Scientist: The target is 2-amino-4-hydroxy-6-hydroxymethyldihydropteridine pyrophosphokinase from Rhodobacterales: MFFDKSHLVALGGNMPSAKGESVETLRAALDRIASSGCELLAVSRFYRTPCFPPGAGPDYVNAAARIACDAAPEAVLNLLHRVEAEFGRERVKRWGQRTLDLDLIGAGDAVLPDAATYQAWHDLAPDAQQSEAPDRLILPHPRMHERAFVLVPLADVAPEWRHPVLGRTVVEMRDALPDDALSEVVAL

The starting minibinder is: RFEVLNEPLKEVLEILKEQGLEAEIESKSAQGRYLFADIRLKDGTRYRLEFKIDSSGDVKSLHARKL

A model of the two together, with the target as the first chain:
């Protein structure tokens, strides 16, 4: 018997697809993931968030899901990329416009590529000189703890998931964000 | 490395100008697969624009964080 591993996925988009508007597009993406041998354990509410700058473009719809896949995190990421590609031919690429974005946020207590490498990247100042970028999966998602549009929906499906490096739960990370960032994430 | 940002940043600055939020680029930086541009609006508000670069070297996504 294999251990029970679930994966946390963030979904977003602000352009319609052949499946409909963004909410319908995200639902279709979840159905596609489920038809690929993953089980949808929980799906968050859908949220509307502003595009940057506020009012300059279409608002995004964001959601999160907890899924069960009997696959390594890199295989799950590859599935997410394939699903994105299936929806992407319907959009015109422009600044900030995406039919569908899927991100792998976390997988249990996994730290990829390894704890020391992850911590080194996490601690680097953004303007630090870097001569190479890793081409391997970085997990948990390195920006998740700063993103209200990830953490707010994620709290619907995995409120007690603990970041294996930061040591904080989804709810704790969400509540650490500024109120003005949290208020922009509005349940539909 | 930052040449991939030339067109996306130009478009962002044009959109901001159309909205009356003219901005200047203060700096650019990198961390892993992310490229950053810090901008400052006329009123002093600052943002970090976060551009994720895909395996083909193209901008996959943009997020903004107020500084």
């Amino acid at each position: 018997m294999f251990f029970d591993k679930s994966h946390l996925v963030a979904l977003g988009g602000n352009m319609p697809s052949a499946k409909g508007e963004s909410v319908e597009t995200l639902r279709a993406a979840l159905d596609r993931i489920a038809s690929s041998g993953c089980e949808l354990l929980a799906v968050s509410r859908f949220y509307r968030t502003p595009c940057f700058p506020p009012g300059a473009g279409p608002d995004y719809v964001n959601a999160a899901a907890r899924i069960a896949c009997d696959a390594a995190p890199e295989a799950v990421l590859n599935l997410l990329h394939r699903v994105e590609a299936e929806f992407g031919r319907e959009r015109v690429k422009r600044w900030g416009q995406r039919t569908l974005d899927l991100d792998l946020i976390g997988a249990g207590d996994a730290v990829l590529p390894d704890a020391a490498t992850y911590q080194a990247w996490h601690d680097l100042a953004p303007d630090a000189q870097q001569s190479e970028a890793p081409d391997r999966l970085i997990l948990p998602h390195p920006r998740m703890h700063e993103r209200a549009f990830v953490l707010v929906p994620l709290a619907d499906v995995a409120p007690e998931w603990r970041h294996p490096v930061l040591g904080r739960t989804v709810v704790e990370m969400r509540d650490a964000l500024p109120d003005d960032a949290l208020s922009e994430v509005v349940a539909l | 490395r930052f040449e991939v940002l030339n067109e996306p940043l130009k478009e962002v600055l044009e959109i901001l100008k159309e909205q009356g939020l003219e901005a200047e680029i203060e700096s650019k930086s990198a961390q892993g697969r992310y490229l950053f541009a810090d901008i400052r609006l006329k009123d002093g508000t600052r943002y970090r624009l976060e551009f994720k670069i895909d395996s083909s070297g193209d901008v996959k996504s943009l997020h903004a964080r107020k500084l």

Colleague: All structures and binding outcomes here are computed predictions, not measurements.

Scientist: What happens with binder mutations Leu16 to Met and Ala64 to Val?

Colleague: The design is a poorer predicted binder. Leu16, on the binder's helix, originally rests against target Phe52 and Pro53, and Ala64, on strand 4, also meets Phe52. Reshaping both may spoil that fit, but the variant has no reliable pose to inspect.

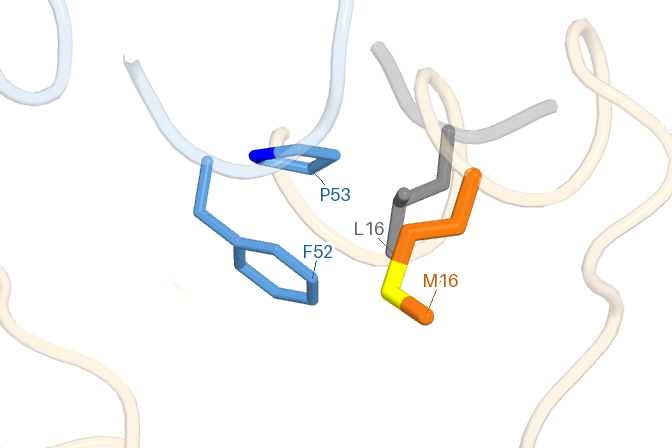
Binder Leu16 to Met beside target Phe52 and Pro53, with the old side chain gray, the new one orange and target residues blue. The close-ups each come from a single predicted structure, whose polar contacts are dashed; only those that persist from model to model count as bonds in the text.

Scientist: Back on the starting design, what about Val12 to Thr and Glu50 to Met?

Colleague: They are expected to hurt. Helix residue Val12 touches target Trp95, while Glu50 on strand 3 forms salt bridges with target Arg143 and Arg147. The new placement is uncertain, but adding polarity beside tryptophan and removing a complementary charge are both plausible costs.

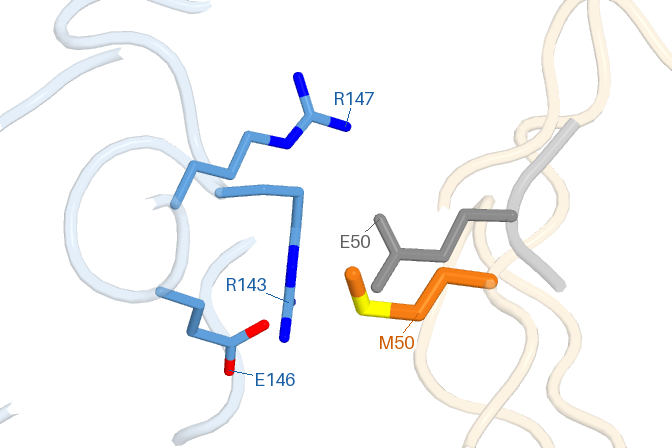
Binder Glu50 to Met near target Arg143, Glu146 and Arg147.

Scientist: And Leu16 to Lys, Tyr34 to Arg, Lys60 to Arg and His63 to Phe?

Colleague: That gives a far poorer predicted binder, with no dependable pose. Lysine puts a charge where Leu16 meets a nonpolar patch. On strand 2, Tyr34 hydrogen-bonds to target His141 and lies against Arg143, which might repel an arginine. The strand 4 mutations may also disturb Lys60's salt bridge to target Glu84 and His63's contact with target Arg147 and Phe149.

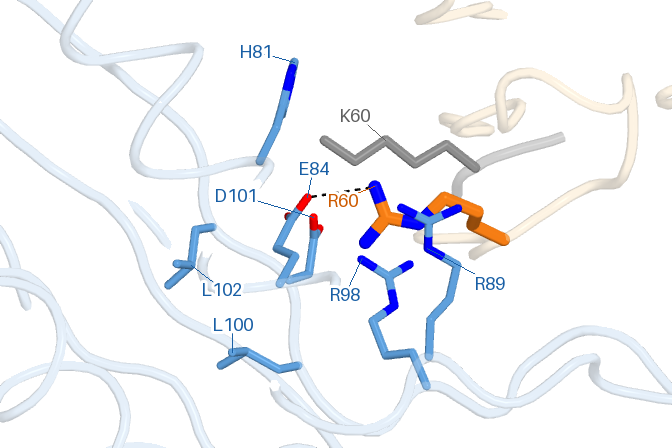
Binder Lys60 to Arg near target Glu84, Arg98 and Asp101.

Scientist: How about Leu16 to Gly, Ala30 to Met, Glu50 to Pro and Asp58 to Asn?

Colleague: Expect these to hurt badly. No trustworthy complex emerges, but glycine removes Leu16's nonpolar side chain, proline removes Glu50's charge, and each can destabilize secondary structure. Ala30 originally bonds through its backbone to target Pro126 and Gln130, whereas the binder's loop residue Asp58 has no lasting contact.

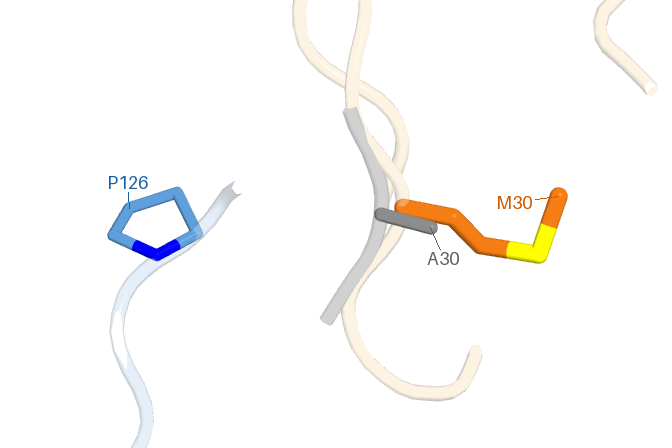
Binder Ala30 to Met near target Pro126, with the variant laid onto the earlier pose.

Scientist: What do Ala30 to Tyr, Arg33 to Ile and Ala64 to Ser do?

Colleague: They make a poorer predicted binder, so the start remains the running best. The binder shifts, and Tyr30 touches target Pro134 in place of alanine's backbone bonds. Loop residue Ile33 gains backbone bonds to target Pro134 and Arg136, which arginine only grazes, and Ser64 still meets target Phe52. Binder Ser29 and Gln31 lose hydrogen bonds to target Pro126 and Arg143, respectively, perhaps outweighing the gains.

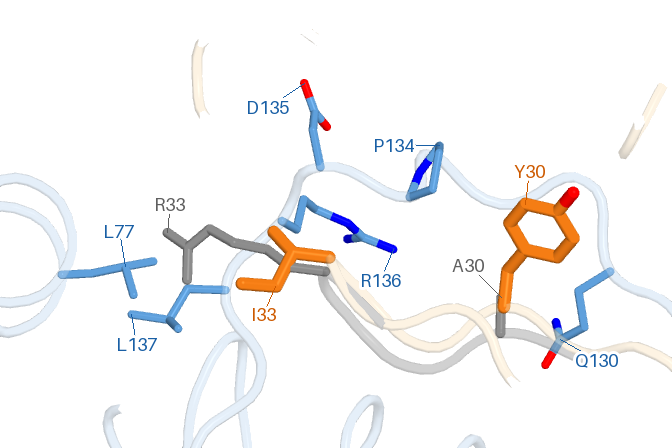
Binder Arg33 to Ile and Ala30 to Tyr near target Pro134, Asp135 and Arg136, with the old binder laid onto the new pose.

Scientist: What about Ile15 to Met, Gln19 to Tyr and Phe36 to Tyr?

Colleague: This design is a better predicted binder and becomes the running best. On the helix, Met15 keeps target Pro53 and Trp95 and trades Ala56 for Arg94. Tyr19 covers target Pro53, Gly55 and Ala56, where glutamine only brushes Gly55, so a broad ring may suit that loop. Tyr36 on strand 2 keeps target Arg143 but leaves Pro126. The pose also shifts, pairing binder Arg33 with target Asp103, and no single mutation can take the credit.

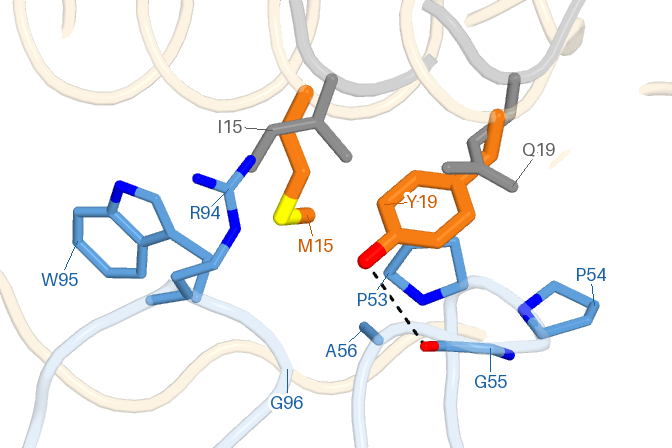
Binder Ile15 to Met and Gln19 to Tyr near target Pro53, Ala56 and Trp95, with the old binder laid onto the new pose.

Scientist: From there, how do Met15 to Tyr, Gln31 to Leu, Ser55 to Val and Ala64 to Phe fare?

Colleague: Together they are expected to hurt. On strand 1, Leu31 still touches target Trp121 and Pro142 but loses glutamine's hydrogen bonds. Tyr15 stays against target Pro53 and Trp95, Phe64 stays against target Phe52, and binder position 55 remains without a steady partner. Binder Leu16 loses target Phe52, hinting that the larger rings disturb that patch.

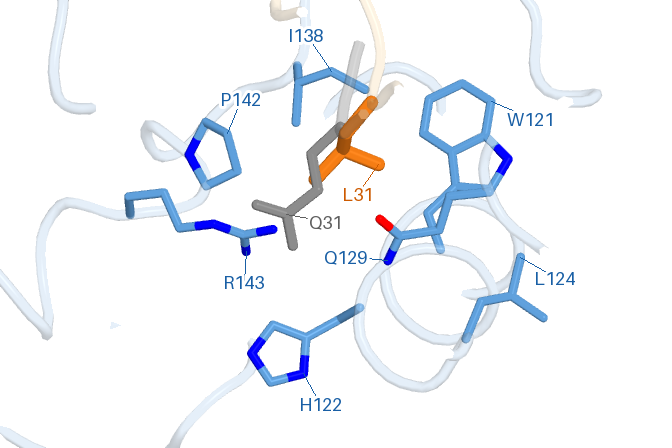
Binder Gln31 to Leu near target Trp121, Pro142 and Arg143.

Scientist: And Ser29 to Glu, Ala30 to Lys, Tyr36 to Gln and Leu62 to Gln?

Colleague: The result is a much poorer predicted binder that cannot be placed reliably. Ser29 and Ala30 only skim the target, but Tyr36 leans on target Arg143, and Leu62 on strand 4 contacts target Phe52 and Trp95. Polar glutamine probably suits those aromatic rings badly.

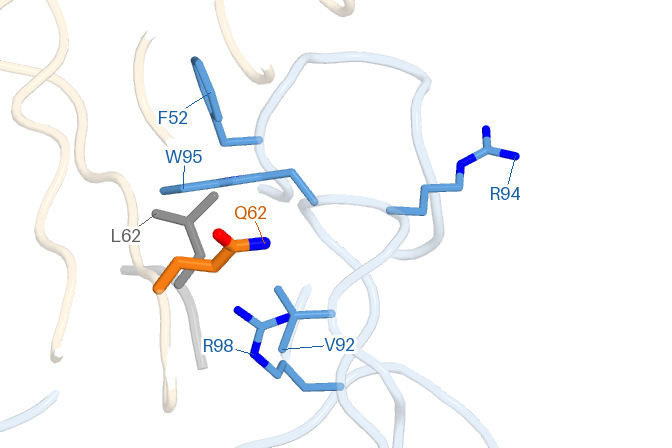
Binder Leu62 to Gln near target Phe52, Trp95 and Arg98.

Scientist: What follows from Phe2 to Glu, Arg33 to Gly and Lys52 to Asp?

Colleague: A poorer predicted binder. Glu2 loses phenylalanine's contacts with target Asp127 and Gln130. Gly33 gives up the salt bridge to target Asp103 and backbone bonds to Pro134 and Arg136. On strand 3, Asp52 pairs with target Arg147 instead of Asp101 as the pose shifts. The target's aspartates seem to favor positive partners.

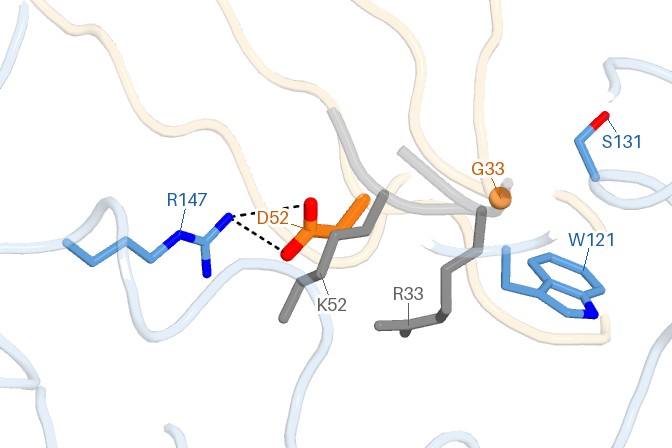
Binder Arg33 to Gly and Lys52 to Asp near target Trp121 and Arg147, with the old binder laid onto the new pose.

Scientist: How about Tyr19 to Trp with Tyr34 to His?

Colleague: That pair is expected to hurt greatly, and its pose is unresolved. Tryptophan may be too bulky where Tyr19 covers the target's Pro53 loop. Histidine, smaller and more polar, may poorly replace Tyr34 against target Asp103, Ile138, His141 and Pro142.

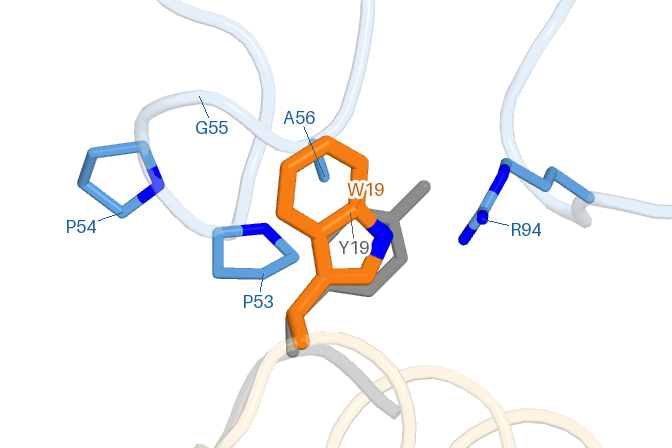
Binder Tyr19 to Trp near target Pro53, Gly55 and Ala56.

Scientist: And Glu11 to Phe with Val12 to Ile?

Colleague: This is a far poorer predicted binder. Both helix positions address target Trp95, Glu11 through a hydrogen bond and Val12 through nonpolar contact. Phenylalanine cannot make that bond, and the extra bulk may crowd the ring, though no credible pose confirms it.

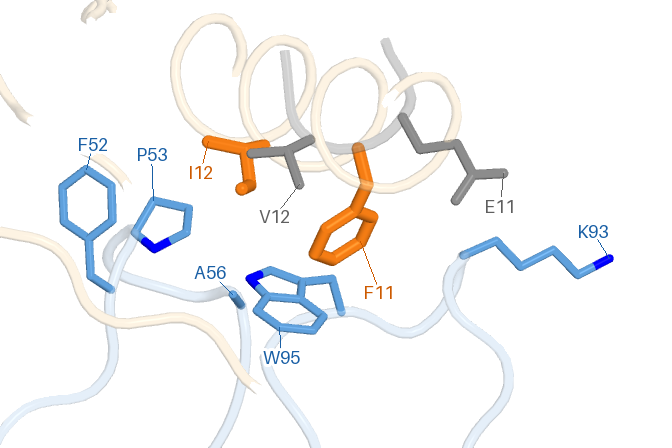
Binder Val12 to Ile and Glu11 to Phe near target Lys93 and Trp95.

Scientist: What about Gln31 to Ala, Lys60 to Phe, Leu62 to Met and His63 to Arg?

Colleague: These are expected to help, and all join the running best. Ala31 keeps target Trp121 and Pro142, so glutamine's hydrogen bonds appear dispensable here. Phe60 reaches target Arg89, whereas lysine only grazes Trp95. Met62 retains target Phe52 and Trp95, and Arg63 retains target Phe149, though both lose hydrogen bonds. Binder Tyr47 gains target Pro54, but the contacts do not clearly explain the improvement.

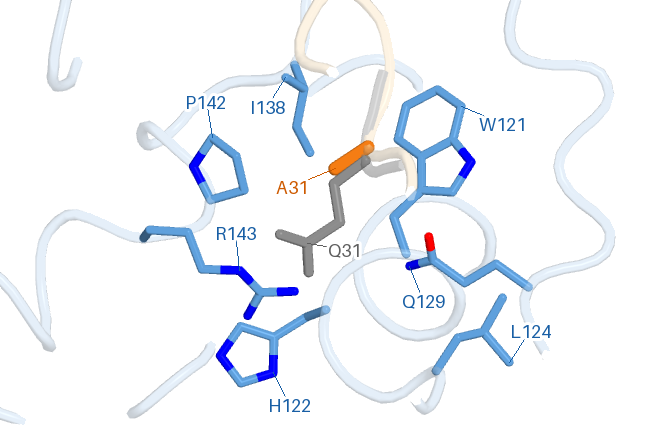
Binder Gln31 to Ala near target Trp121, Pro142 and Arg143.

Scientist: What do Met15 to Ile and Met62 to Phe do?

Colleague: They yield a poorer predicted binder. Ile15 keeps target Pro53 and Trp95 but loses Phe52, while Phe62 has the same partners as methionine. Binder Lys52 also loses a salt bridge to target Glu84. Flexible methionines may fit this aromatic patch more easily.

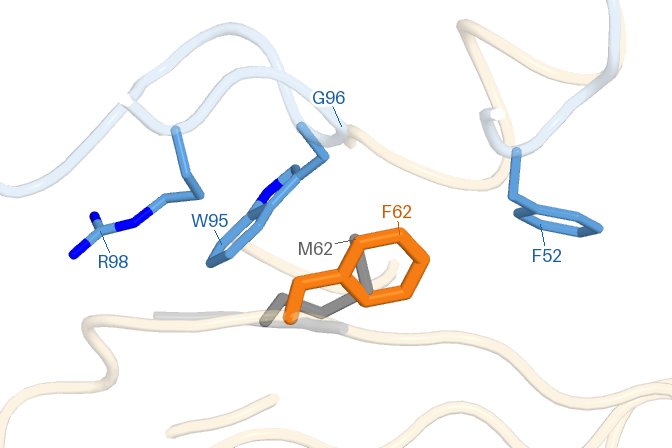
Binder Met62 to Phe near target Phe52 and Trp95.

Scientist: And Phe2 to Met with Tyr34 to Phe?

Colleague: That makes a better predicted binder and the new running best. Binder position 2 has no stable contact before or after. Phe34 keeps target Ile138, His141 and Pro142, suggesting that the ring matters more than the hydroxyl. Binder Ser61 gains a hydrogen bond to target Arg98, but others disappear, leaving the cause unclear.

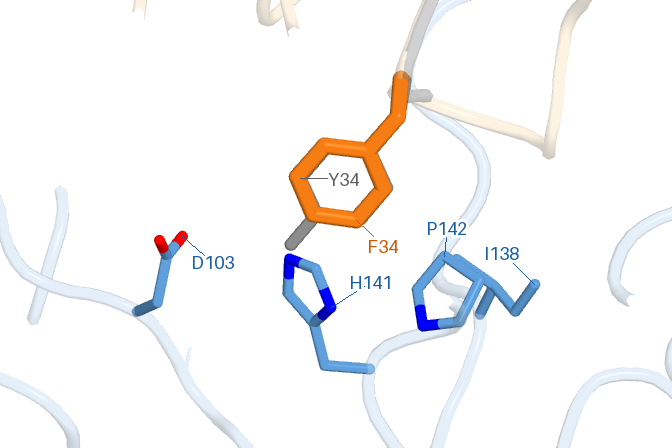
Binder Tyr34 to Phe near target Ile138, His141 and Pro142.

Scientist: How do Glu11 to Arg, Ala30 to Arg, Arg33 to Tyr and Phe60 to Leu fare?

Colleague: They are expected to hurt severely. Arg11 touches target Lys93 instead of bonding to Trp95. Tyr33 bonds to target Glu74 but forfeits the Asp103 salt bridge and Arg136 backbone bond. From previously marginal positions, Arg30 pairs with target Asp135 and Leu60 meets target His81, apparently without making up the loss.

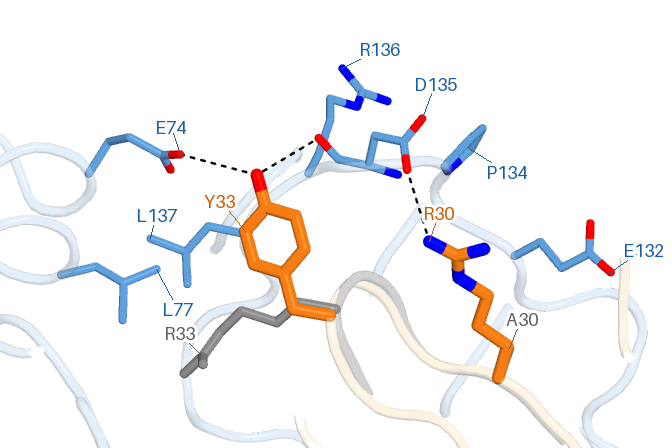
Binder Arg33 to Tyr and Ala30 to Arg near target Glu74, Asp135 and Arg136.

Scientist: Which design is best overall?

Colleague: The one carrying Phe2 to Met, Ile15 to Met, Gln19 to Tyr, Gln31 to Ala, Tyr34 to Phe, Phe36 to Tyr, Lys60 to Phe, Leu62 to Met and His63 to Arg. It is a far better predicted binder than the start: RMEVLNEPLKEVLEMLKEYGLEAEIESKSAAGRFLYADIRLKDGTRYRLEFKIDSSGDVFSMRARKL

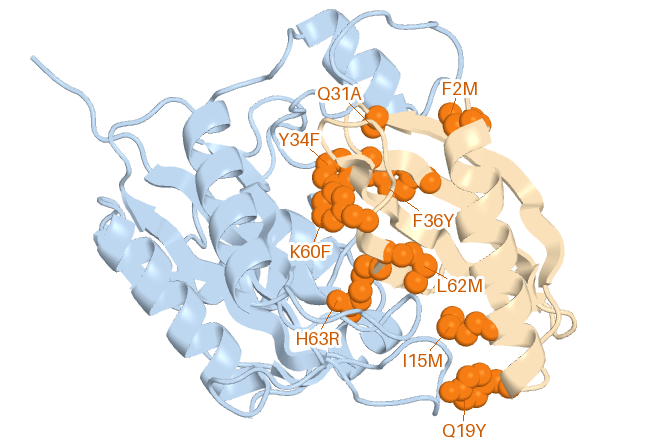
The final complex, with the target pale blue, the binder pale orange and side chains that differ from the start as orange spheres.

Scientist: What does this target want from a binder?

Colleague: The mutations come in groups, so individual preferences are inferences. Around target Phe52, Pro53 and Trp95, the predictions favor a nonpolar binder surface of Val12, Leu16, flexible Met15 and Met62, and small Ala64, edged by Tyr19's ring and Glu11's hydrogen bond. Near target Pro142, they favor small Ala31 and aromatic Phe34. They also favor complementary charges: binder Arg33 with target Asp103, binder Lys52 with target Glu84, Asp101 and Asp103, and binder Glu50 with target Arg147. They disfavor removing those charges, putting polar side chains at binder positions 12, 16 or 62, replacing the ring at 34 with histidine or arginine, and adding bulky rings around target Phe52 and Trp95.